# Side-chain replacements in an antibody Fv against a DUF4325 protein

The target is a DUF4325 domain-containing protein from the Bacteroidota/Chlorobiota group.

Target sequence: METVNLKEFGPIISDRETGFKIYNLIKAKNPHSTIVNIDMDGIKSMATFCAKQIFGKLYIDLTPSVFYNNIKIIRATEDVKLIIRLGIQNAVENL

Starting Fv, with heavy (HC) and light (LC) chains each numbered sequentially: VH: DVQLKQSGPGLVQPSQSLSITCTVSGFSLTLFEVHWVRQSPGKGLEWLGVIYLGGATNYNAAFISRLTISKDNSKSQVFFKMNSLQANDTGIYYCGRWDFFVTLDYWGQGTSVTVSS VL: DIQMTQTTSSLSASLGDRVTISCRASQDIGSYVNWYQQKPDGTVKLLIYYTNTLHSGVPSRFSGSGSGTDYSLTISNLEQEDIATYFCQQDGVDPITFGGGTKLEIK

Modelled complex:
Amino acid sequence: METVNLKEFGPIISDRETGFKIYNLIKAKNPHSTIVNIDMDGIKSMATFCAKQIFGKLYIDLTPSVFYNNIKIIRATEDVKLIIRLGIQNAVENL
Amino acid sequence: DVQLKQSGPGLVQPSQSLSITCTVSGFSLTLFEVHWVRQSPGKGLEWLGVIYLGGATNYNAAFISRLTISKDNSKSQVFFKMNSLQANDTGIYYCGRWDFFVTLDYWGQGTSVTVSS
Amino acid sequence: DIQMTQTTSSLSASLGDRVTISCRASQDIGSYVNWYQQKPDGTVKLLIYYTNTLHSGVPSRFSGSGSGTDYSLTISNLEQEDIATYFCQQDGVDPITFGGGTKLEIK
Repeated sequence: METVNLKEFGPIISDRETGFKIYNLIKAKNPHSTIVNIDMDGIKSMATFCAKQIFGKLYIDLTPSVFYNNIKIIRATEDVKLIIRLGIQNAVENL
Repeated sequence: DVQLKQSGPGLVQPSQSLSITCTVSGFSLTLFEVHWVRQSPGKGLEWLGVIYLGGATNYNAAFISRLTISKDNSKSQVFFKMNSLQANDTGIYYCGRWDFFVTLDYWGQGTSVTVSS
Repeated sequence: DIQMTQTTSSLSASLGDRVTISCRASQDIGSYVNWYQQKPDGTVKLLIYYTNTLHSGVPSRFSGSGSGTDYSLTISNLEQEDIATYFCQQDGVDPITFGGGTKLEIK
């Protein structure tokens, strides 16, 4: 079990380079075979394209089954949860 | 309010098919997955399968040969079909909403299924 | 598959009592344990998720604890409406699996 804390990227994640950095930090923990906890404490908001770039891409790359089993998002606000859902929805719709 | 309402017949002849429709409200099937769970006297609560946002499915290996889950996002309906029912398939069948940040958080009222001899 | 064991299948207690229901996982599941209440009419409601997080609208007399393989649900100040069967469930390892249930009766 690994943990990635996103607090240093907060309180607003809204640029493409930051989204790419976060995606790569998560991928480096090998989420195909390891449970990765993503701690959203300190994140107040996120651009939808960043959520797509991070969580949408993970959903596609890992497949839904692996994503739900190995990606655990903790301490997200209700607003951030909605944005993450929209990012995943956008990634799925653009297939 | 989040609701899942189930329909379908409660009495099924052996070897027949079971069809249940789960009609959801208060959330979108493009944002939440739906799972199916049954409760039987012999095995208790048992996960049957899931339909994901994009329509892909994953089934319990014991049921994969006779179970089909599908959905219509625009009608807010999830469809459950299981073939070749036998007496040990008697039980209560539930649909449930999966919230990625929570778990299986809201359940349908259940469909009581009796496979008569 | 992960086995979730509730060794107590039936439990009898008085109104106002404090009751603890236990659940053991066959391996460490990372605290991904949830608790459900099933009423006699078959209605199922989520009570607790992620070991100790209270679901929206659930009375604070319900609480959860545990780690590793050992988890518990505590109901304080039992009320008549708490007559139900209580199930633990894990979602840390595919597929999701449930405990056998503990039926709570008020004497």

All structures and outcomes here come from computational prediction and scoring of the interface, not from measurement.

## Round 1: HC Gly54Pro/LC Asp94Ser

HC Gly54 grazes target Val92, while LC Asp94 hydrogen-bonds to target Ser65 and Asn69. Computed binding goes up, and this design becomes the parent, the basis for further replacements.

HC Pro54 packs against target Tyr59, Pro64 and Val92, and LC Ser94 bonds only to target Asn69. The proline ring plausibly fills a hydrophobic gap, although either replacement could account for the gain.

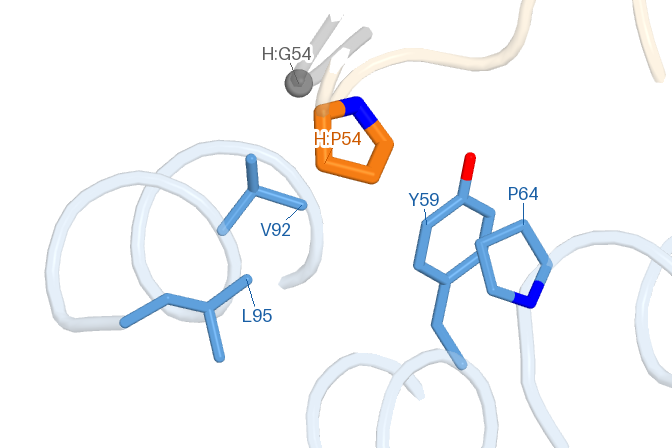
HC Gly54Pro, with the old residue gray, the new one orange, and target Tyr59, Pro64, Val92 and Leu95 blue. These views use one predicted model apiece and draw its polar contacts as dashes; only those that persist from model to model count as bonds in the text.

## Round 2: HC Phe32Glu/HC Asn58Thr

HC Phe32 lies against target Arg85, and HC Asn58 hydrogen-bonds to target Ser65. Predicted affinity is essentially unchanged, so the parent stays.

HC Glu32 forms a salt bridge with the arginine, and HC Thr58 preserves the hydrogen bond. The charge pair may simply offset the lost aromatic packing.

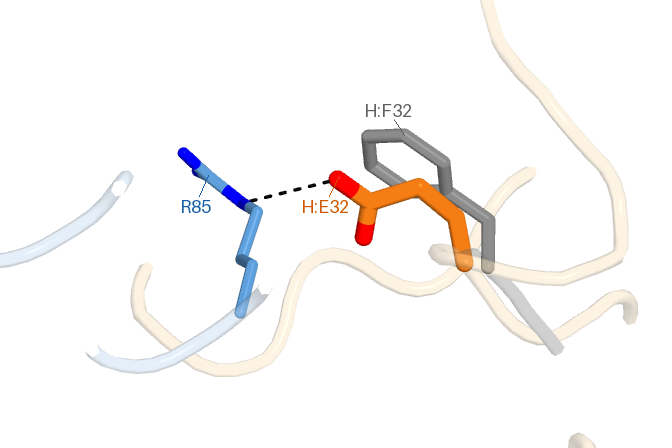
HC Phe32Glu beside target Arg85.

## Round 3: HC Phe32Ile/LC Asp91Glu

HC Phe32 contacts target Arg85, while LC Asp91 has a backbone hydrogen bond with target Lys72. The variant is predicted to bind far worse and is discarded.

LC Glu91 keeps that bond and adds a salt bridge to the lysine, but HC Ile32 scarcely reaches the arginine. Uncompensated loss of the arginine contact, or strain from the longer glutamate, may outweigh the new charge pair.

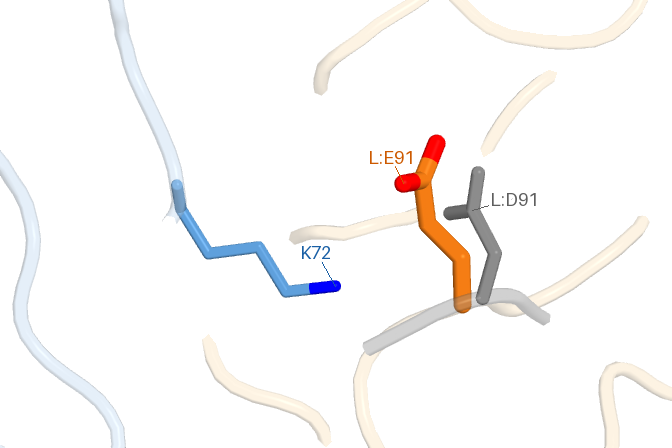
LC Asp91Glu beside target Lys72.

## Round 4: LC Gly30Lys/LC Ile96Ala

LC Gly30 and LC Ile96 lightly touch target Met1 and Tyr68, respectively. The pair comes out behind in the prediction and is dropped.

LC Lys30 rests on target Met1, while LC Ala96 has no stable target contact. Alanine may leave a cavity, or lysine may disfavor a loop shape that glycine allows.

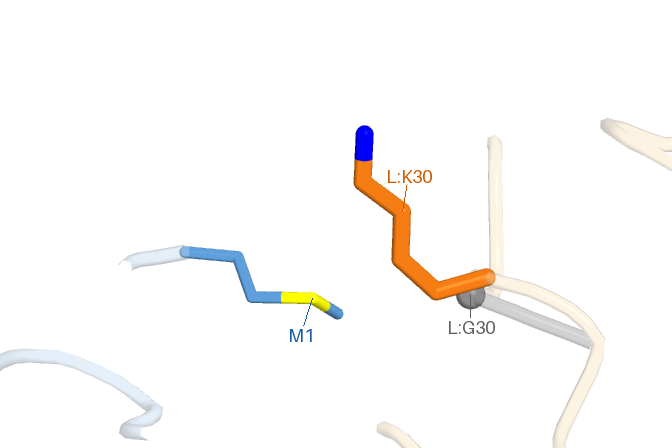
LC Gly30Lys near target Met1.

## Round 5: LC Ile96Leu

LC Ile96, in marginal contact with target Tyr68, is now replaced alone. Computed binding holds level, and the parent is retained.

Leucine touches the tyrosine just as lightly, suggesting that branching matters little here when size and hydrophobicity are conserved.

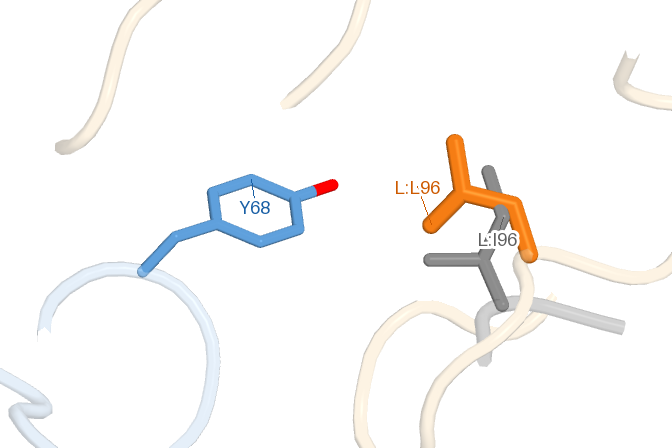
LC Ile96Leu near target Tyr68.

## Round 6: HC Leu53Val/LC Gly92Ile

HC Leu53 engages target Tyr59 through packing and a backbone hydrogen bond, while LC Gly92 skims target Ile35, Asn69 and Lys72. Predicted affinity is lower, and neither replacement is kept.

LC Ile92 gains packing with target Ile35 and a backbone bond to target Lys72, but HC Val53 loses both interactions with the tyrosine. The shorter valine is the likelier cause, though it is not tested alone.

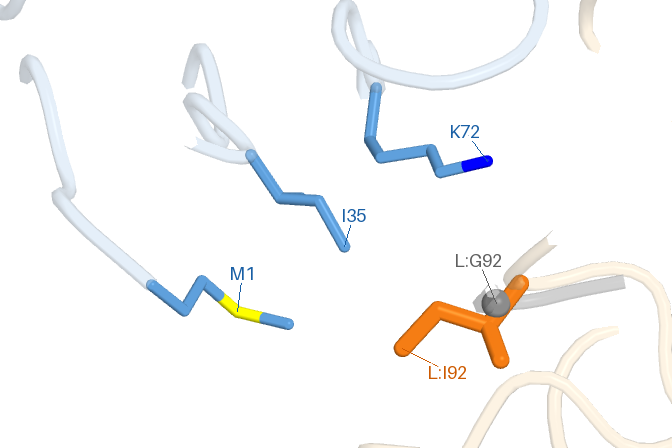
LC Gly92Ile with target Met1, Ile35 and Lys72.

## Round 7: HC Pro54Leu

HC Pro54 sits against target Tyr59, Pro64 and Val92. Computed binding goes down sharply, so proline stays.

The leucine variant cannot be placed reliably on the target. Hydrophobicity alone seems insufficient here, and proline's compact shape or backbone restraint probably matters.

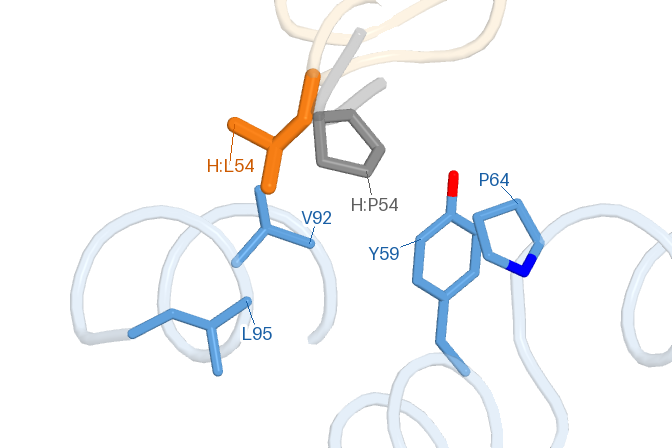
HC Pro54Leu with target Tyr59, Pro64, Val92 and Leu95.

## Round 8: HC Tyr52Thr/HC Pro54Arg

HC Tyr52 covers target Pro64, Ser65 and Tyr68, next to the patch occupied by HC Pro54. The variant is far inferior by the score and is set aside.

No dependable binding mode emerges. Removing an aromatic ring and introducing a long, charged side chain could each disrupt this largely nonpolar contact.

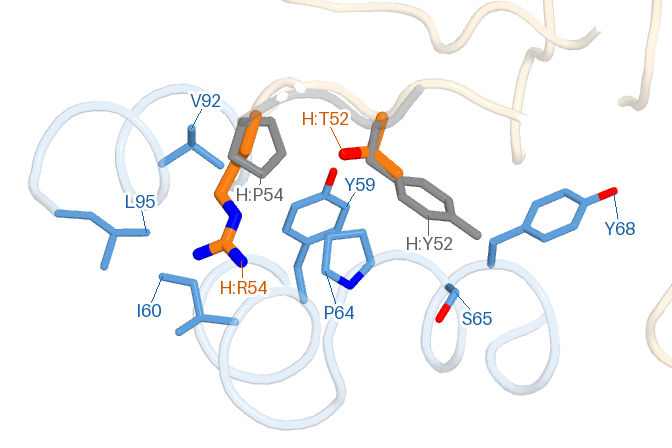
HC Tyr52Thr/HC Pro54Arg with target residues including Tyr59, Pro64, Ser65, Tyr68 and Val92.

## Round 9: LC Ser31Gly/LC Ile96Leu

LC Ser31 has no persistent target contact, and LC Ile96 only brushes target Tyr68. The prediction puts the variant about even with the parent, which is kept.

Neither new residue engages the target consistently, as fits a peripheral role for both positions.

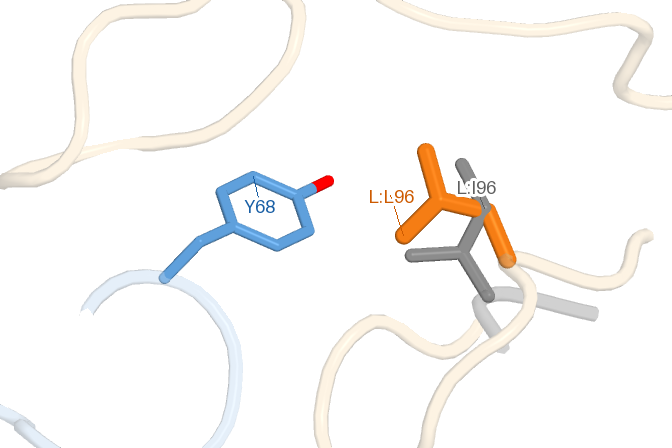
LC Ile96Leu beside target Tyr68.

## Round 10: HC Phe100Asp/LC Gly92Asp

HC Phe100 packs against target Phe67 and Ile73, while LC Gly92 lies loosely near target Ile35, Asn69 and Lys72. Predicted affinity is much lower, and the pair is rejected.

The modelled complex is too uncertain to assign contacts. Stripping water from a carboxylate beside hydrophobic residues is costly, a penalty that could apply at either position.

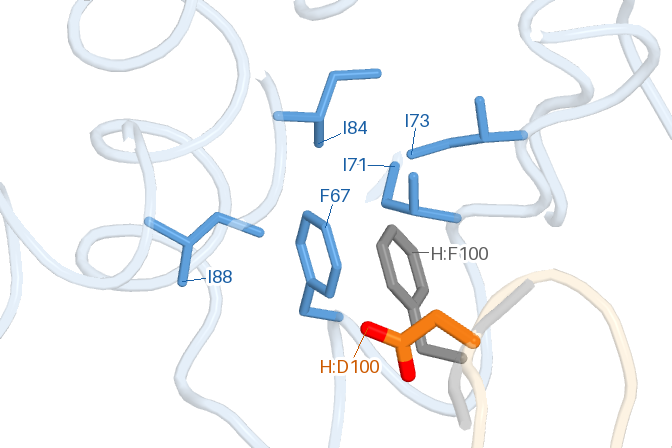
HC Phe100Asp with target Phe67, Ile71, Ile73, Ile84 and Ile88.

## Round 11: HC Phe100Ser

This replacement removes only the ring that meets target Phe67 and Ile73. The variant is predicted to bind worse and is not retained.

HC Ser100 makes just a glancing contact with target Ile73, although HC Phe101 now reaches target Ala76. Serine is probably too small and polar for this hydrophobic surface.

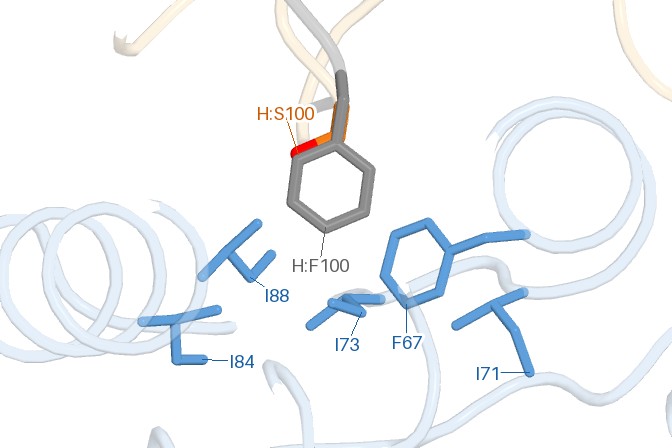
HC Phe100Ser with target Phe67, Ile71, Ile73, Ile84 and Ile88.

## Round 12: LC Tyr32Phe

LC Tyr32 hydrogen-bonds to target Asn37 and leans on target Lys72. Computed binding is about the same, and tyrosine remains.

Without the hydroxyl the hydrogen bond disappears, but LC Phe32 keeps the lysine contact, and both it and LC Tyr50 gain packing with target Ile74. These effects appear to cancel.

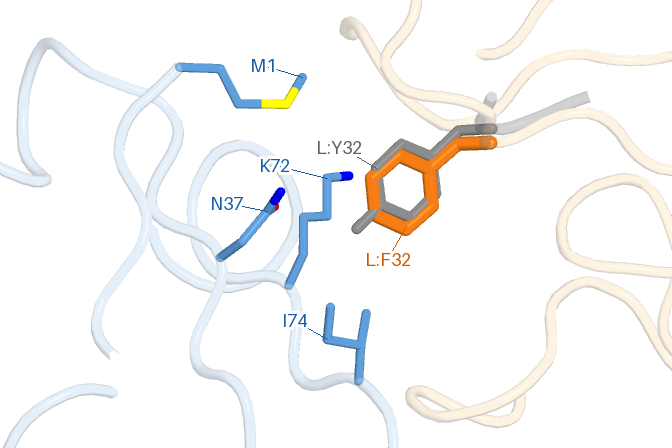
LC Tyr32Phe with target Met1, Asn37, Lys72 and Ile74.

## Round 13: HC Phe100Leu/LC Gly92Asn

HC Phe100 contacts target Phe67 and Ile73, and LC Gly92 grazes target Ile35, Asn69 and Lys72. This combination comes out behind in the prediction, leaving the parent in place.

HC Leu100 retains only target Phe67, and LC Asn92 engages no more firmly than glycine. Packing seems to be lost without compensation, but the two effects cannot be separated.

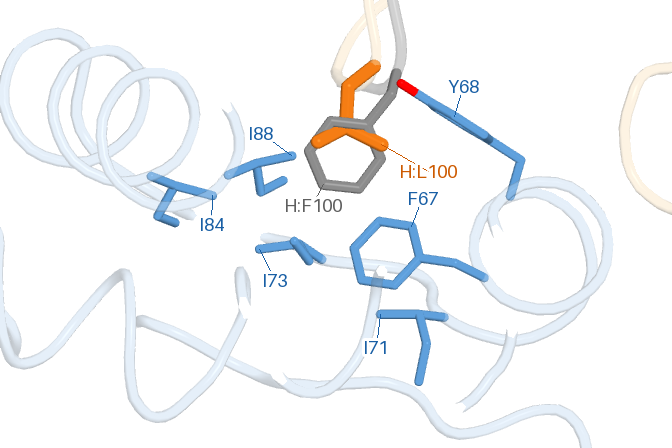
HC Phe100Leu with target residues including Phe67, Tyr68, Ile71 and Ile73.

## Round 14: LC Gly92Phe

LC Gly92 offers no side chain to nearby target Ile35, Asn69 and Lys72. Predicted affinity is higher with phenylalanine, and the variant becomes the parent.

LC Phe92 packs against target Met1 and Ile35 and forms a backbone hydrogen bond with target Lys72. The gain belongs to this single replacement, probably because the ring covers otherwise unused nonpolar surface.

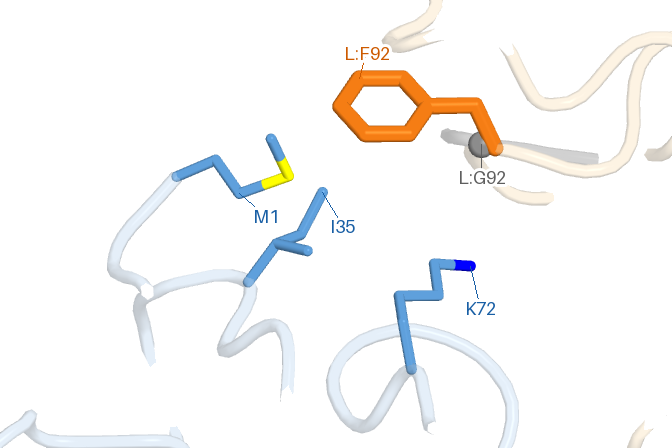
LC Gly92Phe with target Met1, Ile35 and Lys72.

## Round 15: HC Tyr52Arg/HC Phe100Leu

In this parent, HC Tyr52 contacts target Pro64, Ser65 and Tyr68, and HC Phe100 contacts target Phe67, Tyr68, Ile71 and Ile73. Computed binding goes down, and the variant is dropped.

HC Arg52 keeps only target Pro64, while HC Leu100 keeps target Phe67 and Ile73. Both lose target Tyr68, and arginine may be a poor substitute for the broad tyrosine ring.

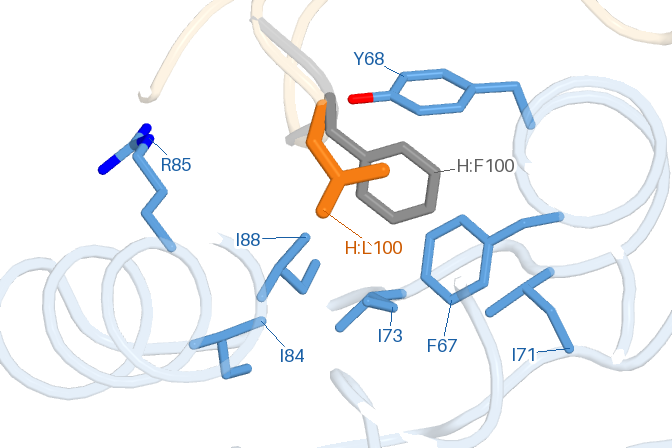
HC Phe100Leu with target residues including Phe67, Tyr68, Ile73 and Arg85.

## Round 16: HC Tyr52Thr/HC Phe100Glu

The same two aromatic residues, which both touch target Tyr68, are replaced again. The variant is predicted to bind far worse, and the parent stands.

Its position on the target is unresolved. Losing both rings while bringing a charge to a hydrophobic patch is a likely explanation.

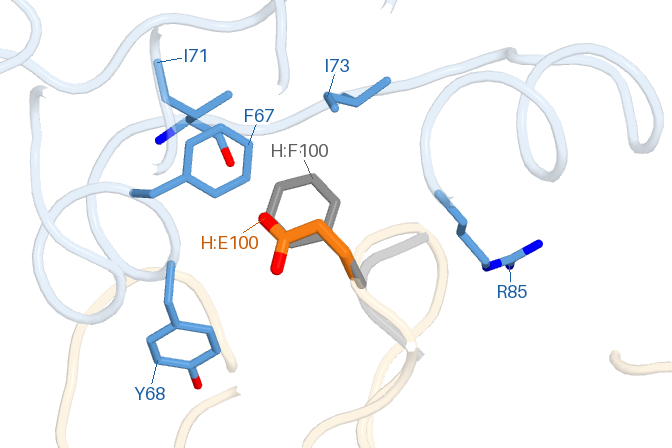
HC Phe100Glu with target Phe67, Tyr68, Ile71, Ile73 and Arg85.

## Round 17: HC Asn58Asp/HC Phe100Leu

HC Asn58 has no stable target contact in the current parent, while HC Phe100 spans target Phe67, Tyr68, Ile71 and Ile73. The variant is superior by the score, and both replacements are carried forward.

HC Asp58 hydrogen-bonds to target Ser65, and HC Leu100 holds target Phe67 and Ile73. Because leucine also appears in two unfavorable pairs, the aspartate, a strong hydrogen-bond acceptor, is the likelier source of the gain, but no variant isolates it.

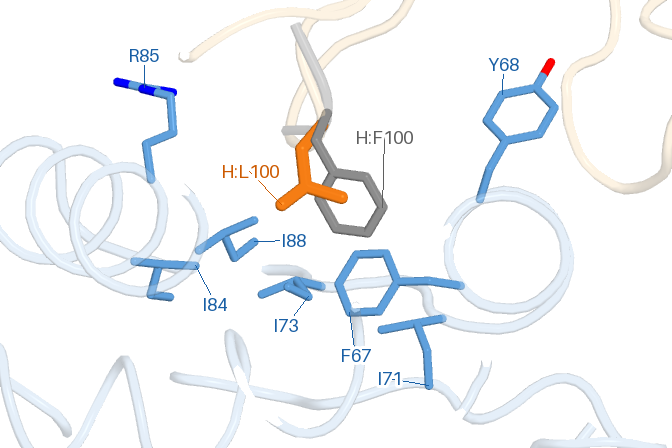
HC Phe100Leu with target residues including Phe67, Ile73, Ile84 and Ile88.

## Round 18: HC Leu31Ile/HC Trp98Tyr

HC Leu31 lies against target Arg85 and Gln89, and HC Trp98 against target Tyr68. Predicted affinity is lower, so neither replacement is adopted.

Both new residues keep these partners, so their own contacts do not explain the decline. Elsewhere, HC Glu33 loses a hydrogen bond to target Tyr59 and HC Leu100 loses its packing with target Ile73, which suggests an indirect shift in fit.

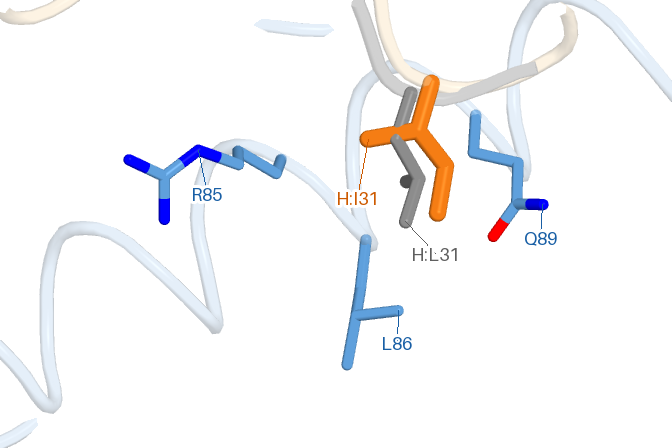
HC Leu31Ile with target Arg85, Leu86 and Gln89.

## Final design and target preferences

The best design, from round 17, carries HC Gly54Pro/Asn58Asp/Phe100Leu and LC Gly92Phe/Asp94Ser. It is predicted to bind far better than the starting Fv, with a confidently modelled interface.

Final sequence: VH: DVQLKQSGPGLVQPSQSLSITCTVSGFSLTLFEVHWVRQSPGKGLEWLGVIYLPGATDYNAAFISRLTISKDNSKSQVFFKMNSLQANDTGIYYCGRWDLFVTLDYWGQGTSVTVSS VL: DIQMTQTTSSLSASLGDRVTISCRASQDIGSYVNWYQQKPDGTVKLLIYYTNTLHSGVPSRFSGSGSGTDYSLTISNLEQEDIATYFCQQDFVSPITFGGGTKLEIK

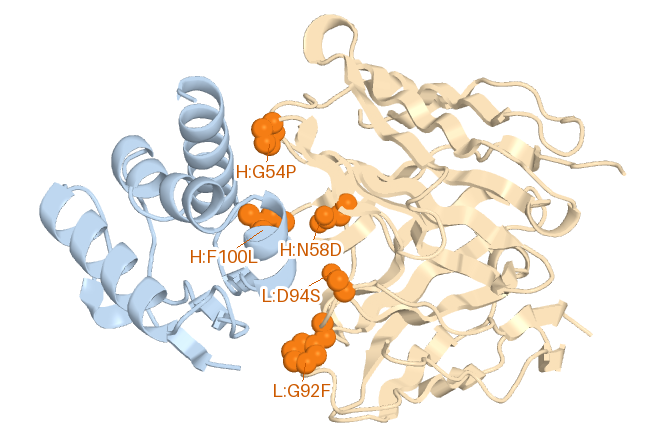
The final complex, with the target pale blue, the Fv pale orange and side chains that differ from the start as orange spheres.

The predictions favor a hydrophobic, largely aromatic core. HC Tyr52, Leu53 and a compact Pro54 cover the surface formed by target Tyr59, Pro64, Tyr68 and Val92. HC position 100 suits phenylalanine or, alongside HC Asp58, leucine against target Phe67 and Ile73. HC Phe101, never varied, extends this patch toward target Ile84, and a ring at LC position 92 adds packing with target Ile35.

Polar contacts surround this core, pairing HC Asp58 with target Ser65, HC Asp99 with target Arg85, LC Ser94 with target Asn69, and LC Asp91 and Phe92 with target Lys72 through backbone bonds. LC positions 31, 32 and 96 tolerate conservative changes.

The predictions disfavor small polar or acidic residues at HC position 100 and larger ones at HC position 54. Variants that lose the ring of HC Tyr52 or shorten HC Leu53 also fall behind, though always alongside a second replacement. Neither variant with an added salt bridge improves computed binding, so close nonpolar fit appears to be the better guide for this target.